Mutating a nanobody against a DjlA domain protein

The target is a co-chaperone DjlA N-terminal domain-containing protein from Flavobacteriaceae.

Target sequence: MKFNLAEKIAIVKAIDEVILADGYASQSELIFLSQLMEMLKFDSTLIEEARKTTGNEGLSIIKAMPDDKKKTLIVLLQEMAKADGKVDDNEIELIQQIISYIGVFRD

Starting nanobody, numbered sequentially along the chain: QVQLQESGGGLVQAGGSLRLSCAASGNVDDNFWFGWYRQAPGKEREFVAGILRGRTNYADSVKGRFTISRDNAKNTVYLQMNSLKPEDTAVYYCAALDLSTGDYYWGQGTQVTVSS

The predicted pose of the binder on its target:
């Protein structure tokens, strides 16, 4: 994967922000984050670094990413949903929330 | 290679309703996410509503007033906007994201103006 360290931290931060938007993360949302990080081959220590990063800093880094990296992230989210062999309704809803959050800064 | 064409924008009084349409041309399927964004003068473009395989999500500022829907037979996405407020005044953009490729597409935008 071609993401640099700052991009990896920003991606983890953006997803963490989506999960915690209501001030509460469900168990299924935390499992999704763990699975996504495993599929992306992100080091588990990035979670602690992401929590030191503000949401605005993270989104600014994602906005600055080249289009091919943004596309790669989207395709990997879709591949994660397919890896279960079935499309999980909760995963689709969470993926849509992530896309909506990240995609708003795609221009 | 997908093209998006918005329509339905215009001038409406506060409390009124409008329905925006986004016609998609080209090869779209159920792996496409569709969304609406808006940009008010002097502000950043912001998410309004999204739809993927029948599931919807909304920005907090429009929940309960706006409804996104998709007609798969017509390859058209709608945004029903009710109880409009002057704060809803913006250019509304349709967006599409092909989840299989990561390619995304923007429409040209349609102006919505809500007068008091």

All structures and binding effects here are computed, not measured.

Q: The nanobody's Leu52, in the CDR2 loop, rests against target Ile92 and Gln96. Does tyrosine in place of Leu52 sacrifice binding strength?

A: Yes, a great deal of predicted strength is sacrificed, and the starting sequence remains the working design. The mutant has no reliable modelled position on the target. The larger ring may not fit in these surroundings.

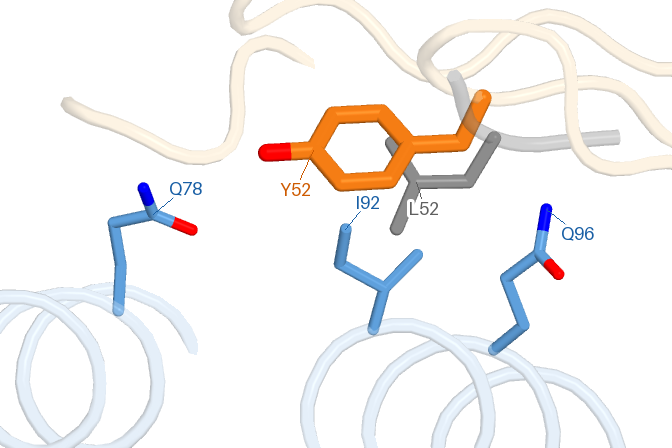
Tyrosine (orange) in place of Leu52 (gray), with target Gln78, Ile92 and Gln96 (blue). The close-ups each come from a single predicted structure, whose polar contacts are dashed; the discussion ignores those that don't recur across predictions.

Q: Binder Gly50 grazes target Gln96, and Thr101 in CDR3 grazes target Lys71 and Val75. Should leucine in place of Gly50, with tryptophan in place of Thr101, be considered a gain-of-binding mutant?

A: No, it is predicted to lose binding and is dropped. No dependable complex emerges. Both mutations add bulk close to the target, so either could cause crowding.

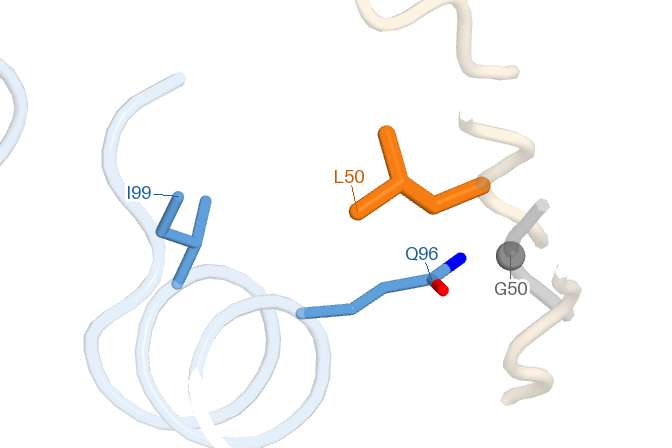
Leucine in place of Gly50, with target Gln96 and Ile99.

Q: Binder Trp33, in CDR1, hydrogen-bonds to target Gln96 and lies against it and Ile99. Binder Asn57 touches target Gln96 and hydrogen-bonds to Ser100, while binder Gly102 skims target Lys71, Ile74 and Val75. With asparagine in place of Trp33, serine in place of Asn57 and arginine in place of Gly102, is binding tightened or loosened?

A: Greatly loosened, by the look of the prediction, so the working design stands. The binding geometry becomes uncertain. Losing the aromatic ring is a plausible cause, as is putting arginine near a target lysine.

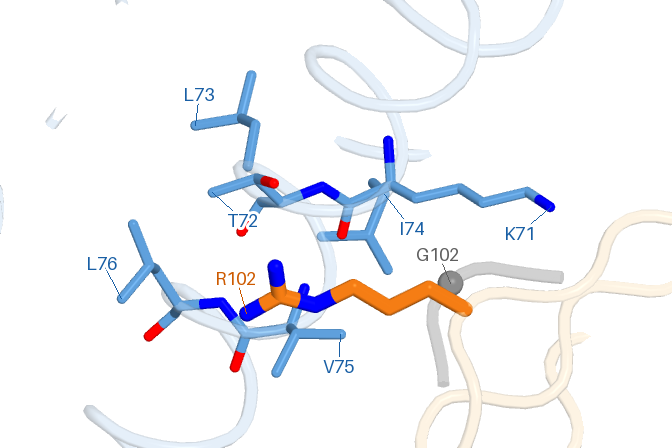
Arginine in place of Gly102, overlaid on the earlier design's pose, with target Lys71, Ile74 and Val75.

Q: Binder Tyr104, in CDR3, leans on target Arg106. What does serine in place of Tyr104 do to the interaction?

A: It tightens the predicted interaction and joins the working design. Ser104 hydrogen-bonds to the backbone of target Phe105. Binder Trp33 and Trp106 gain contact with target Val104, and binder Arg53 with target Ile92. Binder Tyr37 loses target Gly103, and binder Asn57 its bond to target Ser100. A small polar residue probably lets this target loop settle closer.

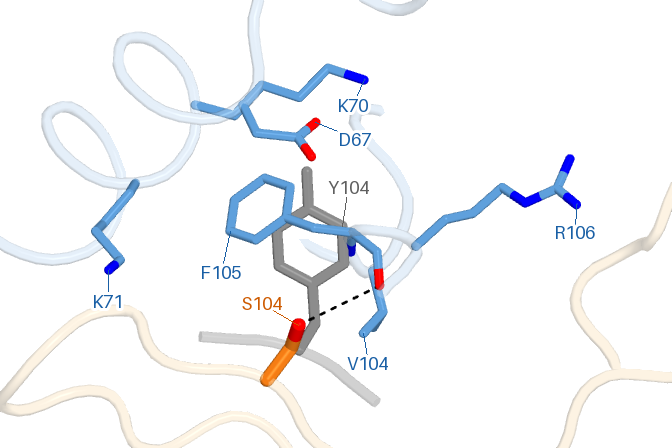
Serine in place of Tyr104, with target Val104, Phe105 and Arg106.

Q: Binder Leu52 touches target Ile92 and makes a backbone hydrogen bond with Gln96. Binder Leu99 meets target Gln78, and binder Gly102 brushes target Lys71, Val75 and Phe105. Do tyrosine in place of Leu52, threonine in place of Leu99 and alanine in place of Gly102 make the association less stable?

A: No, the modelled association becomes more stable, and all three are kept. Tyr52 covers target Ile92, Ile95 and Gln96, Thr99 meets target Ile74 and Gln78, and Ala102 rests on target Lys71. Among other shifts, binder Gly50 takes over Ile51's backbone bond to target Gln96, binder Asn57 regains its bond to target Ser100, and binder Asp103 loses its salt bridge to target Lys71.

The same tyrosine fares badly in the starting design, so context matters. Perhaps the smaller residues at binder positions 99 and 104 let the nanobody sit in a way that accommodates the ring, but no single mutation can take the credit.

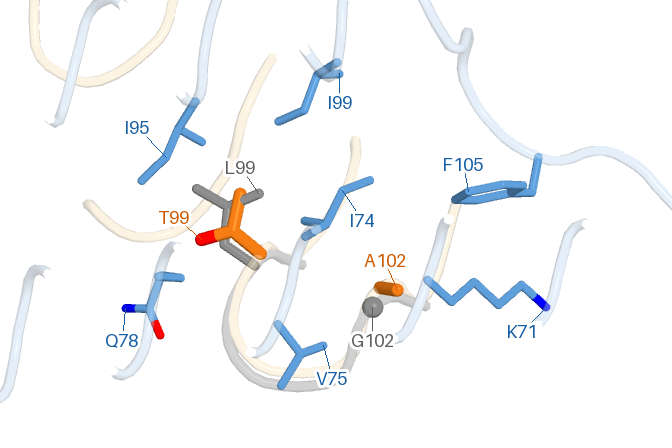
Threonine in place of Leu99 and alanine in place of Gly102, with target Lys71, Ile74 and Gln78.

Q: Binder Arg53 lies across target Val87 and Ile92. Does isoleucine in place of Arg53 sacrifice binding strength?

A: No, predicted strength improves, and the mutation is carried forward. Ile53 touches only target Ile92, so added contact is not the explanation. A compact hydrophobic side chain may suit this nonpolar patch better than a flexible, charged one.

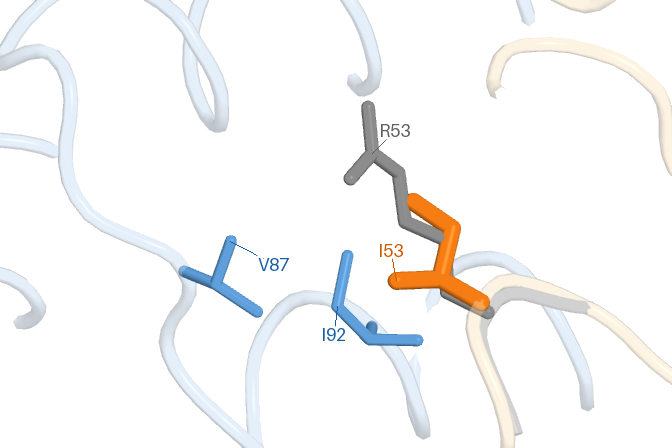
Isoleucine in place of Arg53, with target Val87 and Ile92.

Q: Binder Tyr52 sits on target Ile92 and Ile95, binder Thr99 on target Ile74 and Gln78, and binder Ser104 bonds to the backbone of target Phe105. Should leucine in place of both Tyr52 and Thr99, with phenylalanine in place of Ser104, be considered a gain-of-binding mutant?

A: No, it loses much of its predicted binding and is discarded. Its placement is unresolved. Both leucines are tolerated in earlier designs, which casts some suspicion on phenylalanine, with its bulk and lack of a hydroxyl, though undoing the earlier gains may also cost.

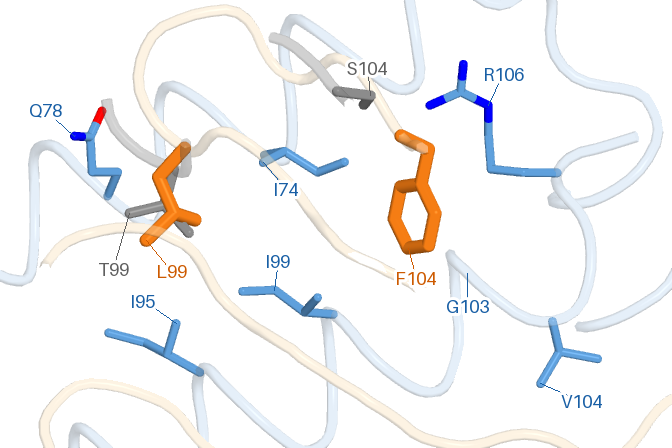
Leucine in place of Thr99 and phenylalanine in place of Ser104, with target Ile74, Gln78 and Arg106.

Q: Binder Trp33 now contacts target Ile99 and Val104 and still hydrogen-bonds to Gln96. With valine in place of Trp33, is binding tightened or loosened?

A: Sharply loosened, according to the prediction, so tryptophan stays. No convincing complex forms. Valine is hydrophobic, but it is probably too short to span this site, and its side chain cannot hydrogen-bond.

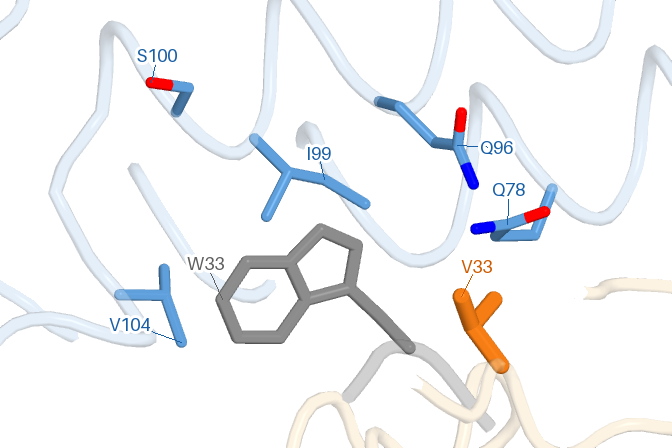
Valine in place of Trp33, with target Gln96, Ile99 and Val104.

Q: Binder Ile51 only brushes target Gln96, while binder Ile53 and Ala102 rest on target Ile92 and Lys71 respectively. What do proline in place of Ile51 and leucine in place of both Ile53 and Ala102 do to the interaction?

A: They loosen the computed interaction severely, and none is kept. With no trustworthy structure, the cause stays open. Proline could distort the strand leading into CDR2, or Leu102 could crowd the target helix.

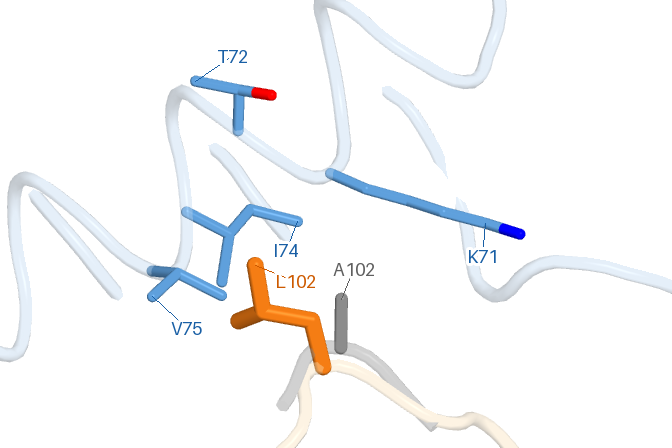
Leucine in place of Ala102, overlaid on the earlier design's pose, with target Lys71, Ile74 and Val75.

Q: Binder Trp33 engages target Gln96, Ile99 and Val104, and binder Thr99 touches target Ile74 and Gln78. Do valine in place of Trp33 and tyrosine in place of Thr99 make the association less stable?

A: Yes, it is expected to be far less stable, and the working design is unchanged. The mutant finds no clear docking position. Valine alone already causes a large loss, so this says little about tyrosine except that it offers no rescue.

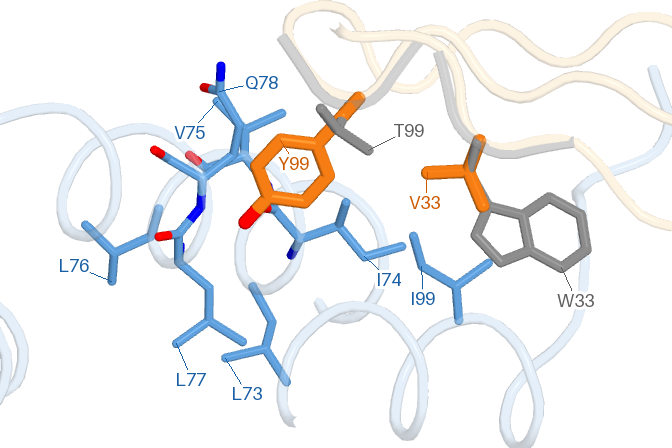
Tyrosine in place of Thr99 and valine in place of Trp33, overlaid on the earlier design's pose, with target Ile74, Gln78 and Ile99.

Q: Binder Ile51 makes only glancing contact with target Gln96. Does glutamine in place of Ile51 sacrifice binding strength?

A: No, predicted strength is roughly preserved, but without a gain isoleucine stays. Glutamine touches target Gln96 just as lightly, suggesting that this side chain contributes little to the interface.

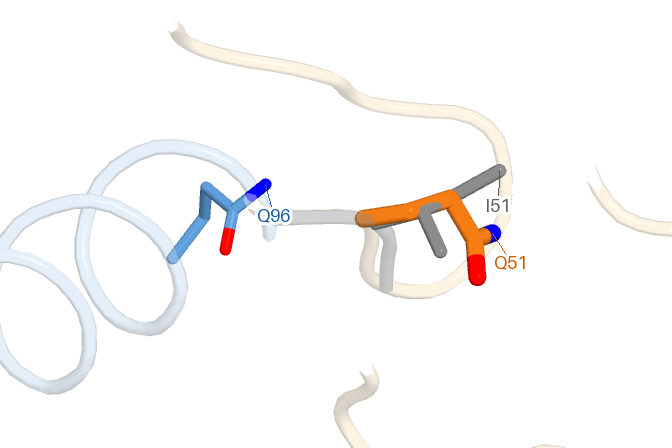
Glutamine in place of Ile51, with target Gln96.

Q: Binder Tyr52 lies over target Ile92 and Ile95. Should arginine in place of Tyr52 be considered a gain-of-binding mutant?

A: No, modelled binding falls steeply, and tyrosine is retained. The new contacts cannot be assigned reliably, but a charged group is probably a poor substitute for a ring against two isoleucines.

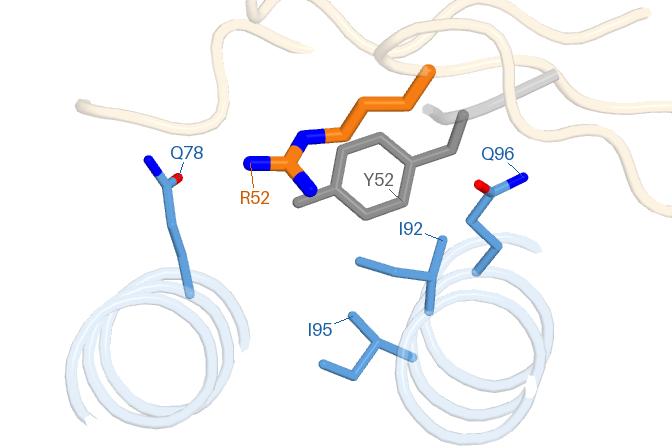
Arginine in place of Tyr52, with target Ile92, Ile95 and Gln96.

Q: Binder Arg55 forms a salt bridge with target Asp89, touches Ile92 and makes a backbone hydrogen bond with Gln96. With lysine in place of Arg55, is binding tightened or loosened?

A: Seemingly neither, in the prediction, so the working design keeps arginine. Lysine preserves those interactions and adds packing against target Asp89 and Gln96. Either long, positive side chain appears to serve.

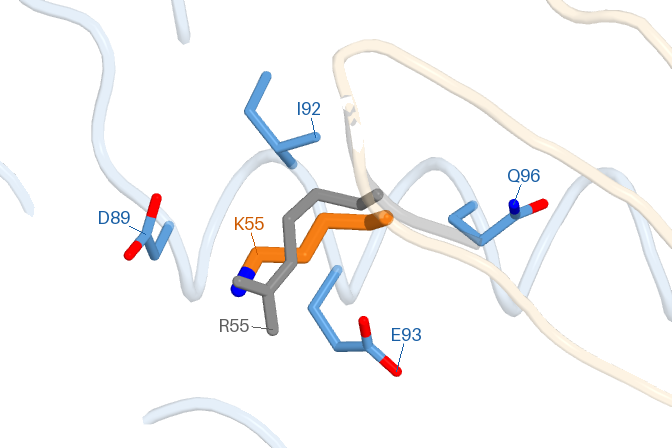
Lysine in place of Arg55, with target Asp89, Ile92, Glu93 and Gln96.

Q: Binder Tyr52 covers target Ile92 and Ile95, while the binder's Ser100 scarcely reaches target Val75 and Gln78. What do aspartate in place of Tyr52 and arginine in place of Ser100 do to the interaction?

A: They greatly loosen the predicted interaction, and both are rejected. No well-defined complex results. Burying a short, charged aspartate against isoleucines is probably costly, although the arginine's share cannot be separated out.

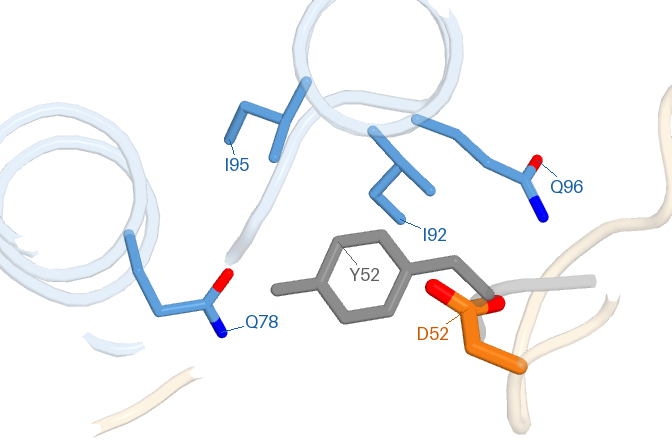
Aspartate in place of Tyr52, with target Ile92, Ile95 and Gln96.

Q: Binder Trp33 meets target Gln96, Ile99 and Val104, and binder Tyr52 meets target Ile92 and Ile95. Does leucine in place of both Trp33 and Tyr52 make the association less stable?

A: Yes, the computed association becomes much less stable, so both rings stay. The bound arrangement is uncertain. As with valine at position 33, hydrophobic character may be insufficient without a ring's reach and a hydrogen-bonding group.

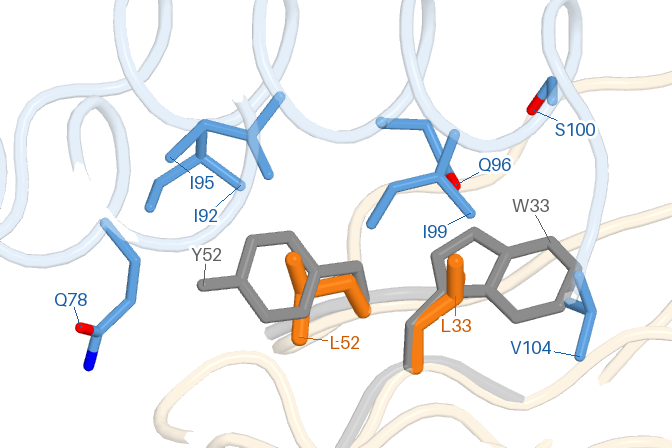
Leucine in place of Trp33 and Tyr52, overlaid on the earlier design's pose, with target Ile92, Ile95, Gln96 and Ile99.

Q: Binder Trp33 hydrogen-bonds to target Gln96 and touches Ile99 and Val104, while binder Arg55 pairs with target Asp89 and contacts Ile92 and Gln96. Do tyrosine in place of Trp33 and lysine in place of Arg55 sacrifice binding strength?

A: No, predicted strength improves, and both are adopted. Tyr33 keeps the contacts with target Ile99 and Val104 and hydrogen-bonds to target Ser100, while Lys55 maintains the salt bridge. Binder Asn57 now touches target Ser100 without bonding to it, binder Tyr37 regains target Gly103, and binder Gly50 loses its bond to target Gln96. Since lysine alone is neutral, tyrosine probably drives the gain, perhaps through a better-placed hydrogen bond.

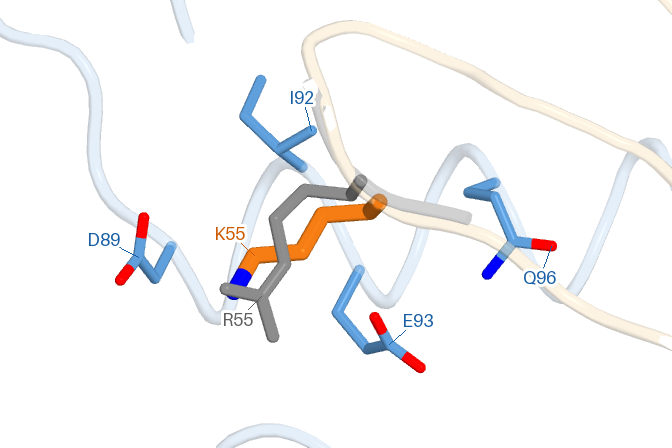
Lysine in place of Arg55, with target Asp89, Ile92, Glu93 and Gln96.

This mutant is the best design overall. Its interface is modelled with confidence, and its predicted binding is far better than the starting nanobody's.

Final sequence: QVQLQESGGGLVQAGGSLRLSCAASGNVDDNFYFGWYRQAPGKEREFVAGIYIGKTNYADSVKGRFTISRDNAKNTVYLQMNSLKPEDTAVYYCAALDTSTADSYWGQGTQVTVSS

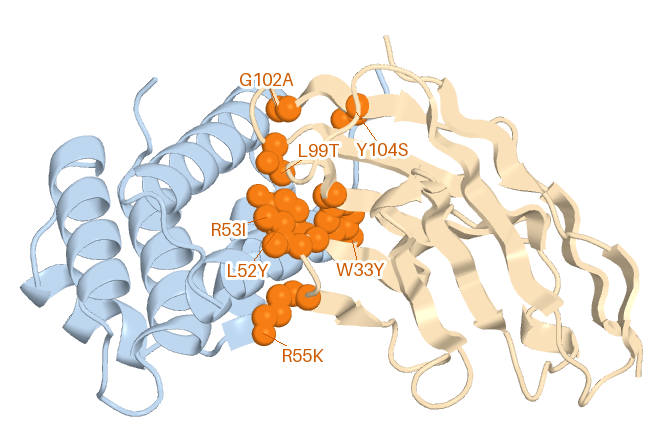
The final complex, with the target pale blue, the binder pale orange and side chains that differ from the start as orange spheres.

Against this target, the predictions favor covering the hydrophobic helix face at Ile92, Ile95 and Ile99, along with the neighbouring loop at Val104. On the binder, that means a hydrogen-bonding aromatic at position 33, a nonpolar residue at 53, and tyrosine at 52, seen to work only alongside the small CDR3 residues Thr99, Ala102 and Ser104. That serine bonds to the target loop's backbone, while binder Tyr37, Leu97 and Trp106 surround target Val104. Lysine or arginine at binder position 55 pairs with target Asp89.

The predictions disfavor aliphatic replacements at binder position 33 and charge at 52. Bulky residues at 50 and 99 through 102, a ring at 104 and proline at 51 also look risky, though most of that evidence comes from combined mutations.